The target is eL33, a protein of the large ribosomal subunit, from archaea of the phylum Thermoproteota. The site is a patch of strands and loops formed by the two ends of its chain.

Target sequence: MAETQIKVYTGVILGYRRGSNTQYERQMLIRVDGINSRSEASRLIGWRVAYRDKKGRVFKGKIVRVHGNKGVVIAVFDPPLPGQAIGDNVYIYPKGVILEF

Starting nanobody: DVQLVESGGGLVQAGGSLRLSCAASGFSISSYTMYWGRQAPGKGREWVSFISGGGDLRAYASSVKGRFTISRDNAKNTLYLQMNNLKPEDTALYYCAKGTNGPSWEDVDSWGQGTQVTVSS

This is the structural model for those sequences.
């Protein structure tokens, strides 16, 4: 049962999370492919996110919040993603899965 | 017809190594995510590792990280699992699987028959 739970989603980085006059530089909005509701997206809270840039550098984050009702989530990255990551693909995976690039 | 044929299993002492092979036919392994899974007696299926189409992403269950390495040879249309530092708990039927274009393990559409790995202590 638990062994059949390995899932890896793809998603697209939409941009930084913003307040009125604040950009949260570590927090990114991500549209998760195949996830189209808040209910589905909420199951991804705590999941890991990995972004690999064109130079092969890997940035890792964690989904902390659902944004809206259409399958967008907020992930915190440490270190923060560069602005050039916007529009690029990421991988979203559960804690028990170890990704290597 | 899609066909997946595993080989390389056997009996090995703890601490030993085996290399499993999965010969694929009927499709190109470079076009799909390919998986290794295992099933021990009395336990459910456990996914062990996968490699993405294109080969630039590999994933492992935490229980095998650092000991197992997935790889493939596109020219031979063959998937491999190098298993090092084997433990008795690695004893299982090991099988490879072909994914679809979906994002998850549940998107497997073809399975091999498996090859038995037995690790004695």
């Amino acid at each position: 049962m638990a062994e059949t739970q390995i899932k890896v989603y793809t998603g697209v980085i939409l941009g930084y999370r913003r307040g009125s006059n604040t950009q949260y530089e570590r927090q990114m909005l991500i549209r998760v492919d195949g996830i189209n509701s808040r209910s589905e997206a909420s199951r991804l809270i705590g999941w890991r996110v990995a972004y690999r840039d064109k130079k092969g550098r890997v940035f890792k984050g964690k989904i902390v919040r659902v944004h809206g009702n259409k399958g967008v989530v907020i992930a915190v990255f440490d270190p923060p993603l560069p602005g050039q990551a916007i529009g690029d693909n990421v991988y979203i995976y559960p804690k028990g899965v170890i990704l290597e690039f | 017809d899609v066909q997946l044929v595993e080989s390389g299993g056997g009996l090995v002492q703890a601490g030993g190594s085996l290399r499993l092979s999965c010969a694929a036919s009927g499709f190109s392994i470079s076009s799909y995510t390919m998986y290794w899974g295992r099933q021990a007696p009395g336990k459910g299926r456990e996914w062990v590792s996968f490699i993405s189409g294109g080969g630039d992403l590999r994933a492992y269950a935490s229980s095998v990280k650092g000991r197992f390495t997935i790889s493939r040879d596109n020219a031979k249309n063959t998937l491999y699992l190098q298993m090092n530092n084997l433990k008795p708990e690695d004893t299982a039927l090991y099988y490879c699987a072909k994914g679809t274009n979906g994002p998850s393990w549940e998107d497997v559409d073809s399975w091999g028959q498996g090859t038995q790995v037995t690790v004695s202590s």

All structures and outcomes here come from a computer model, and none has been measured experimentally. Residues are numbered sequentially along each chain, without an antibody scheme.

At the start, the binder's CDR3 makes backbone hydrogen bonds with target Ile6 and Val8, while CDR2 and the adjoining framework make them with target Gly96, Ile98 and Glu100. This design is the current lead until a candidate scores above it.

## Asparagine at 56

Binder Asp56, in CDR2, only grazes target Tyr91, Glu100 and Phe101. What comes of asparagine in place of Asp56?

The candidate scores level with the current lead and is set aside. Asparagine brushes target Arg52, Glu100 and Phe101, and the lost charge probably matters little in so loose a contact.

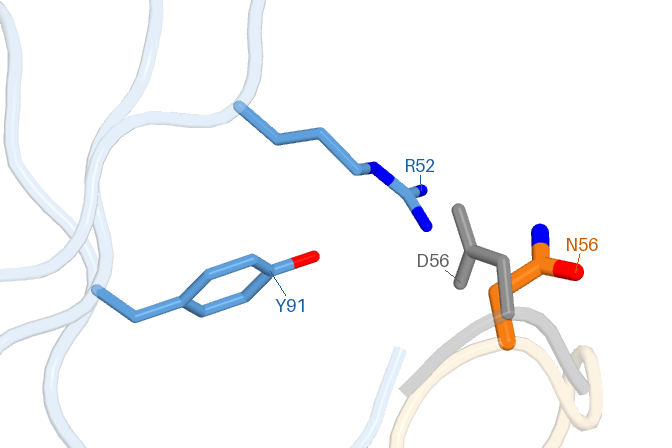
Asparagine (orange) in place of binder Asp56 (gray), with target Arg52 and Tyr91 in blue. Throughout, dashed lines are the polar contacts of just the one model drawn; the text follows the consensus of the predictions, so the two can differ.

## Histidine at 57

Next door, binder Leu57 rests against target Tyr91, Leu99 and Phe101. How does histidine in place of Leu57 fare?

It is predicted to weaken binding, so leucine stays. The candidate cannot be placed reliably on the target, but a polar ring plausibly suits this hydrophobic patch less than leucine does.

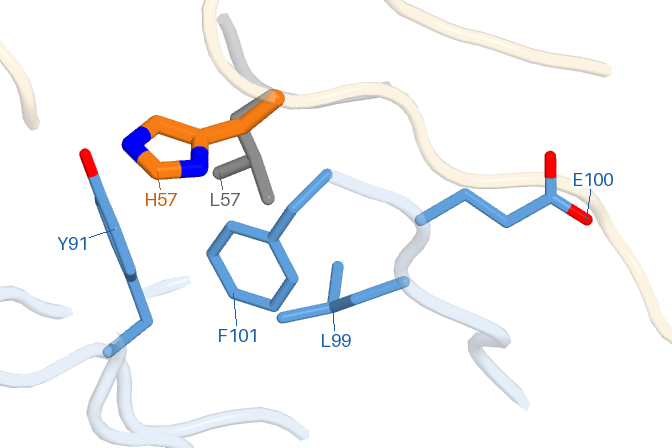
Histidine in place of binder Leu57, overlaid on the earlier design's pose, with target Tyr91, Leu99, Glu100 and Phe101.

## Leucine at 59

Binder Ala59, also in CDR2, scarcely reaches target Val97, Ile98 and Leu99. What does leucine in place of Ala59 do?

This candidate scores above the start and becomes the current lead. Leucine packs against target Val97 and Leu99, and the added hydrophobic contact seems to outweigh a lost backbone hydrogen bond between binder Ser62 and target Gly96.

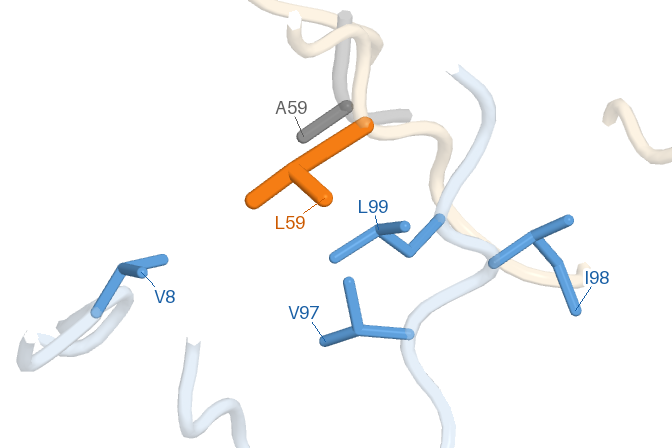
Leucine in place of binder Ala59, with target Val8, Val97, Ile98 and Leu99.

## Aspartate at 104

In CDR3, binder Ser104 lightly touches target Lys7 and Val8. What should we expect from aspartate in place of Ser104?

Predicted binding hardly moves, and serine is kept. Aspartate only skims target Lys7 and forms no salt bridge, which may be why its charge adds nothing.

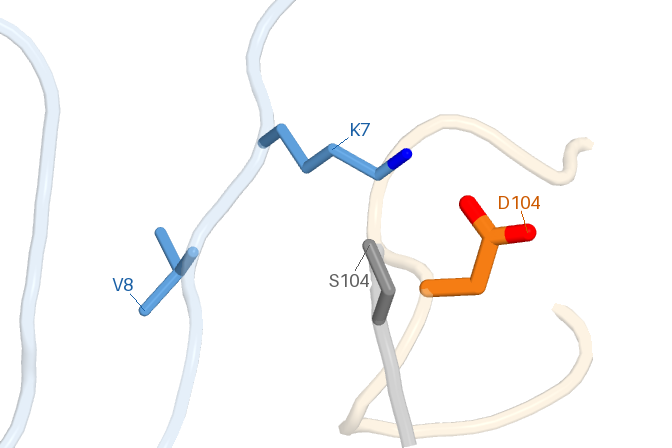
Aspartate in place of binder Ser104, with target Lys7 and Val8.

## Leucine at 106

Binder Glu106, in CDR3, lies against target Lys7 and forms a salt bridge with it. What happens with leucine in place of Glu106?

The candidate scores below the current lead and is dropped. Leucine still leans on the lysine but cannot pair with its charge, a likely source of the loss.

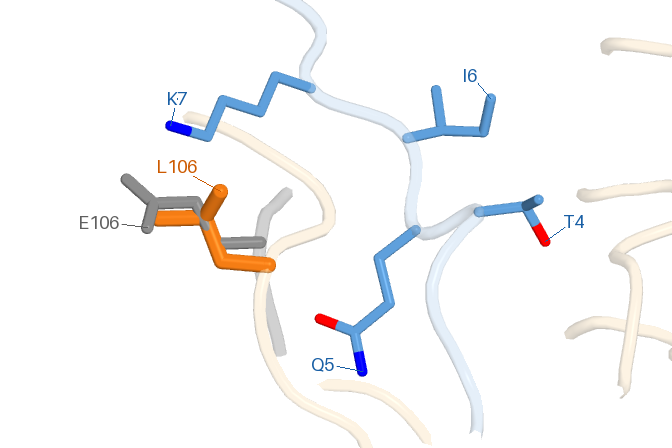
Leucine in place of binder Glu106, with target Thr4, Gln5, Ile6 and Lys7.

## Leucine at 56

In the current lead, binder Asp56 now has a salt bridge to target Arg52. How does leucine in place of Asp56 compare?

The two score about alike, and aspartate remains. Leucine gives up the bridge and merely brushes target Glu100 and Phe101, suggesting that this charge pair contributes little.

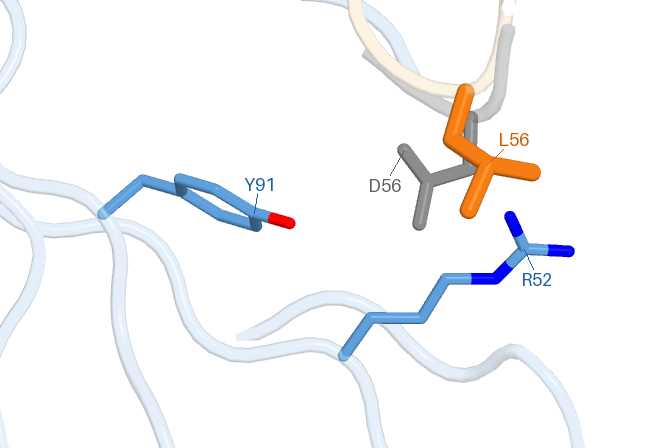
Leucine in place of binder Asp56, with target Arg52 and Tyr91.

## Lysine at 59

Binder Leu59 sits against target Val97 and Leu99. What follows from lysine in place of Leu59?

The mutation is predicted to weaken binding greatly and is discarded. No dependable pose emerges, though burying a charge among hydrophobic side chains would probably be costly.

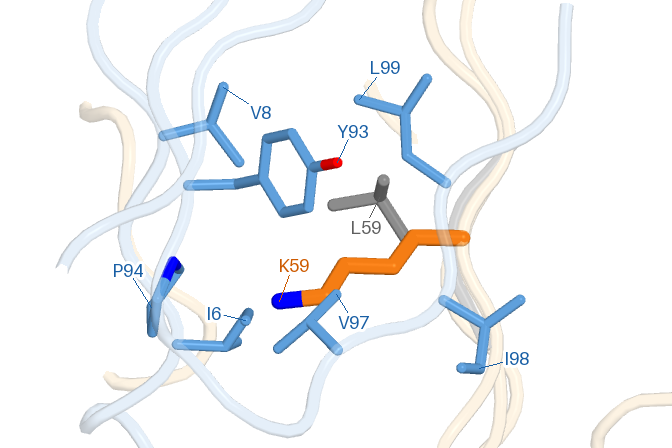
Lysine in place of binder Leu59, overlaid on the earlier design's pose, with target residues including Ile6, Val8, Val97 and Leu99.

## Tryptophan at 59

And what of tryptophan in place of binder Leu59, offering a large aromatic ring where leucine meets target Val97 and Leu99?

It scores far below the current lead, which keeps its leucine. The candidate's position on the target is uncertain, so we can only infer that the ring is too bulky for the space.

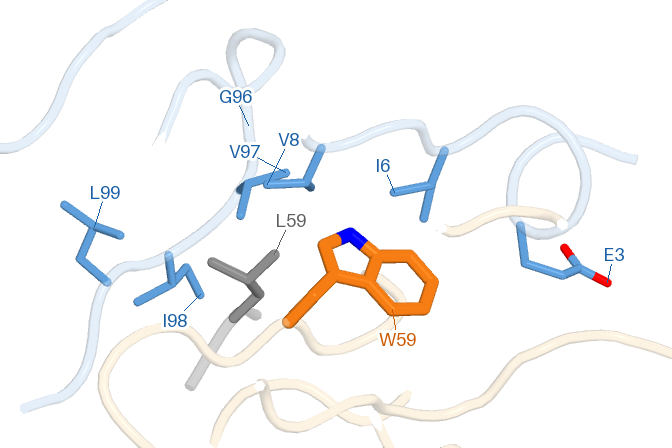
Tryptophan in place of binder Leu59, with target residues including Ile6, Val8, Val97 and Leu99.

## Lysine at 58

Binder Arg58, in CDR2, shares a backbone hydrogen bond with target Glu100. Does lysine in place of Arg58 make a difference?

The candidate scores on a par with the current lead, so arginine stays. The backbone bond survives, as we might expect of such a conservative swap. Binder Glu106 loses its salt bridge to target Lys7 at no evident cost, so that bridge may not fully explain the result for leucine at 106.

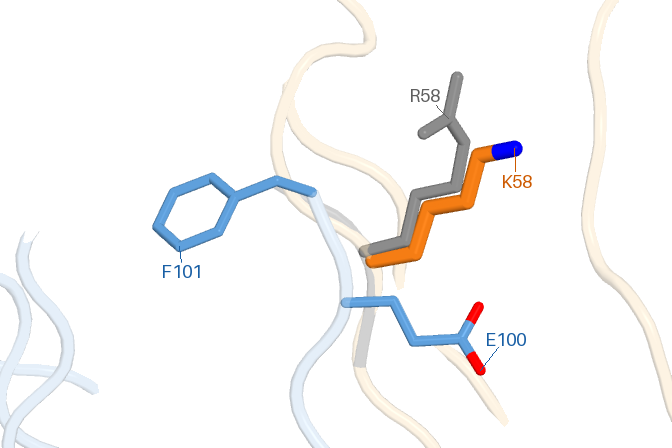
Lysine in place of binder Arg58, with target Glu100 and Phe101.

## Phenylalanine at 105

Binder Trp105, in CDR3, presses on target Val8 in the current lead. What does phenylalanine in place of Trp105 bring?

Predicted binding is essentially unchanged, and tryptophan is retained. Phenylalanine contacts target Val8 and Tyr91, so either aromatic ring seems able to cover this surface.

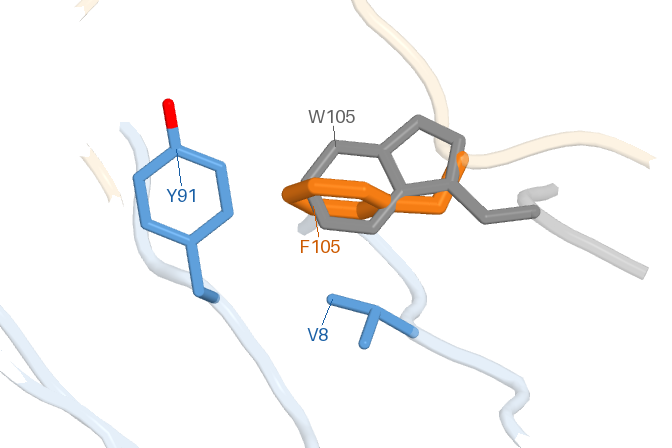
Phenylalanine in place of binder Trp105, with target Val8 and Tyr91.

## Threonine at 58

Return to binder Arg58 and its backbone bond with target Glu100. Where does threonine in place of Arg58 leave us?

It scores below the current lead and is not adopted. Threonine keeps that bond and adds another to the backbone of target Glu100, while binder Trp105 loses its packing against target Val8. These contacts do not clearly explain the result, but since lysine is tolerated, length or positive charge may matter here.

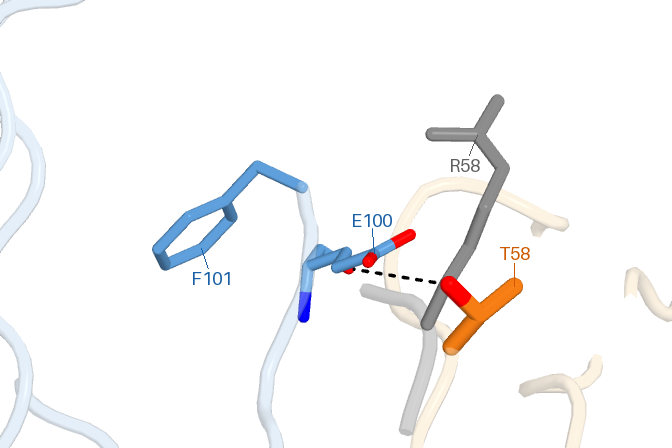
Threonine in place of binder Arg58, with target Glu100 and Phe101.

## Tyrosine at 108

Binder Val108, in CDR3, has no consistent contact with the target. What is the effect of tyrosine in place of Val108?

The candidate scores about the same, and valine stays. Even this larger side chain only just reaches target Thr4, so the position is probably too peripheral to matter much.

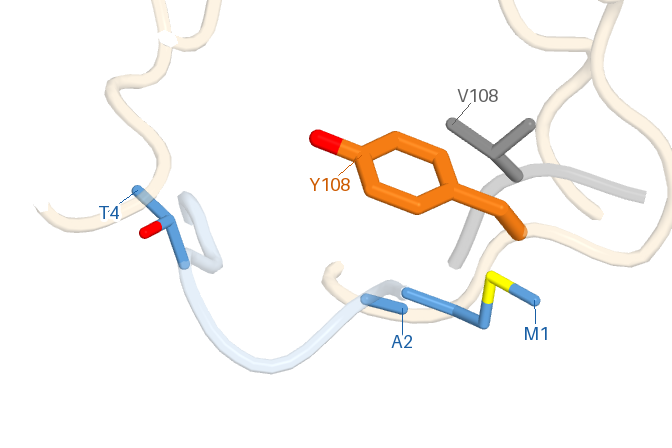
Tyrosine in place of binder Val108, with target Met1, Ala2 and Thr4.

## Histidine at 59

Consider again binder Leu59, nestled against target Val97 and Leu99. How does histidine in place of Leu59 perform?

It is predicted to weaken binding sharply, and the current lead stands. There is no trustworthy pose to inspect. Taken with alanine, lysine and tryptophan, the result suggests a space suited to a medium-sized, nonpolar side chain.

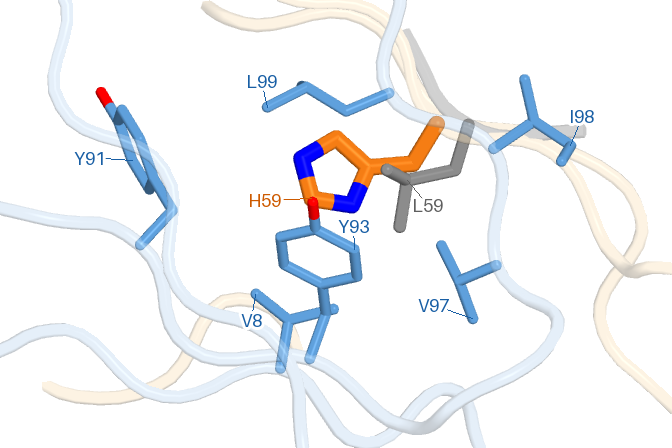
Histidine in place of binder Leu59, with target residues including Val8, Tyr91, Val97 and Leu99.

## Methionine at 50

Binder Phe50, in CDR2, packs against target Ile6 and Val8. What would you predict for methionine in place of Phe50?

The candidate scores above the current lead and replaces it, carrying Met50 alongside Leu59. Methionine itself makes no lasting target contact. However, binder Pro103 now packs against target Val8, and binder Trp105 trades its contact with Val8 for packing and a backbone hydrogen bond with target Ile6. Removing the rigid ring may let CDR3 settle more closely against the target.

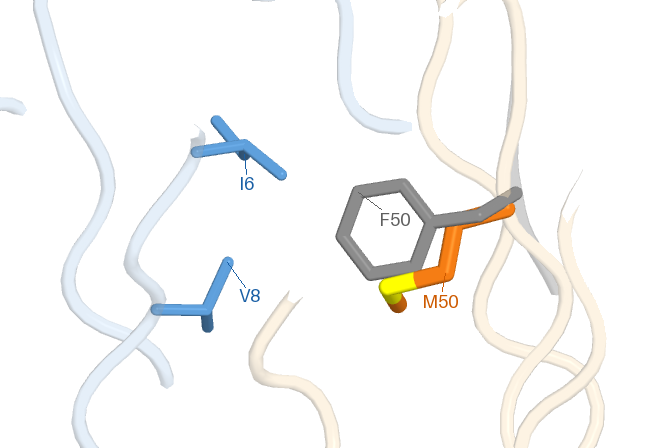
Methionine in place of binder Phe50, with target Ile6 and Val8.

## Aspartate at 106

Binder Glu106 has its salt bridge to target Lys7 in the current lead. What about aspartate in place of Glu106?

Predicted binding holds steady, and glutamate is kept. Aspartate preserves the bridge, and another appears between binder Arg45 and target Glu3. Given the leucine result, an acidic group seems to matter more here than its reach.

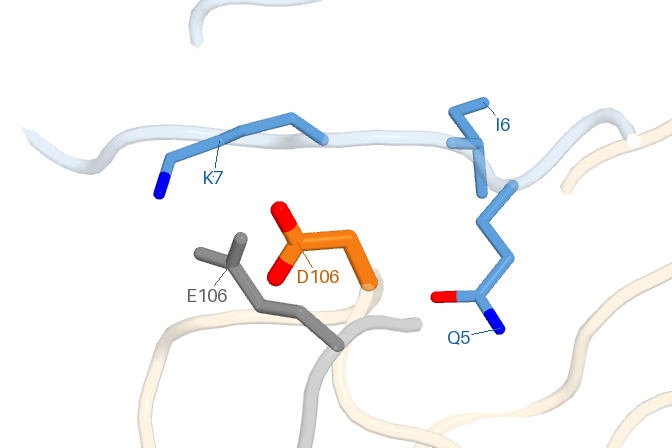
Aspartate in place of binder Glu106, with target Gln5, Ile6 and Lys7.

## Proline at 56

Binder Asp56 now makes only glancing contact with target Glu100 and Phe101. How does the design respond to proline in place of Asp56?

It scores level with the current lead, which is unchanged. Proline does pack against target Phe101, but with asparagine and leucine also neutral, this position appears largely indifferent to its side chain.

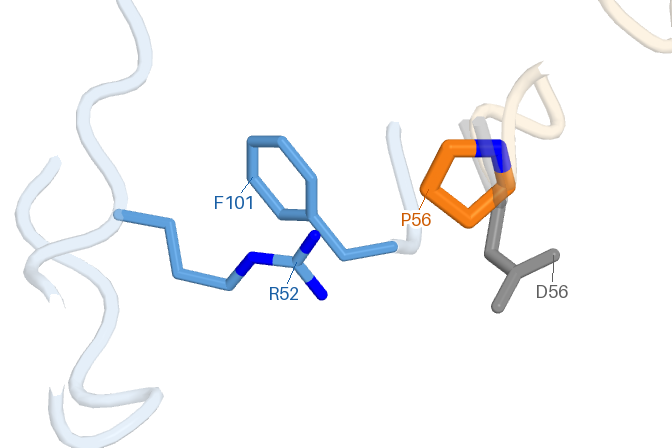
Proline in place of binder Asp56, with target Arg52 and Phe101.

## Tyrosine at 103

Binder Pro103, in CDR3, rests on target Val8. What results from tyrosine in place of Pro103?

The mutation is predicted to strengthen binding greatly and is carried forward. Tyrosine makes a backbone hydrogen bond with target Val8 and lies across Val8, Thr10 and Tyr91. Elsewhere, binder Tyr60 gains packing against target Ile98. The ring probably helps by spanning strands from both ends of the target chain while its backbone anchors the loop.

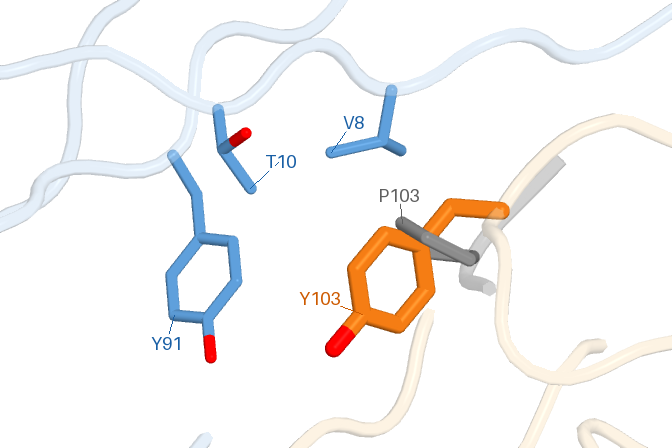
Tyrosine in place of binder Pro103, with target Val8, Thr10 and Tyr91.

## What this target wants

The best design combines Met50, Leu59 and Tyr103, and it scores far above the start, with a confidently predicted interface.

Final sequence: DVQLVESGGGLVQAGGSLRLSCAASGFSISSYTMYWGRQAPGKGREWVSMISGGGDLRLYASSVKGRFTISRDNAKNTLYLQMNNLKPEDTALYYCAKGTNGYSWEDVDSWGQGTQVTVSS

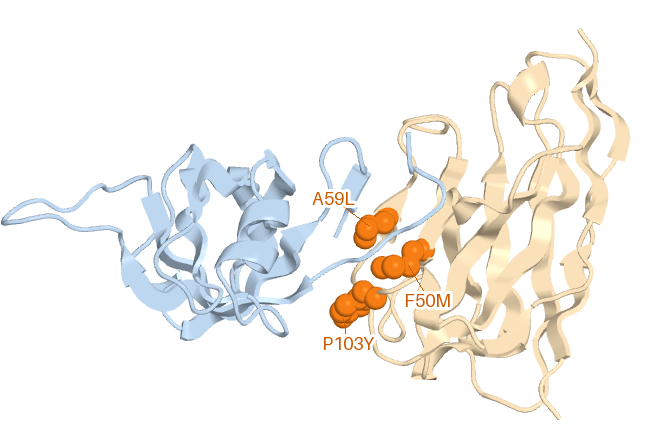
The whole final complex, with the target in pale blue, the binder in pale orange and the side chains that differ from the start as orange spheres.

The predictions favor a binder that pairs its backbone with both ends of the target chain and covers the hydrophobic side chains there. Binder Tyr103 and Trp105 bond to the backbone of target Val8 and Ile6, while binder Arg58 and Tyr60 do so at target Glu100 and Ile98. The binder's framework Trp47 adds packing on both segments.

For side chains, they favor leucine at binder positions 57 and 59, around target Leu99, along with tyrosine at 103 and an aromatic ring at 105. Methionine is preferred to phenylalanine at 50, apparently for an indirect reason. A long, positive residue suits 58, and an acidic one suits 106, although its salt bridge is not among the final contacts. The mutations tried at 56, 104 and 108 make little difference.

The choices to avoid, by these predictions, are histidine at 57, threonine at 58, leucine at 106 and, above all, a charged, polar or oversized side chain at 59.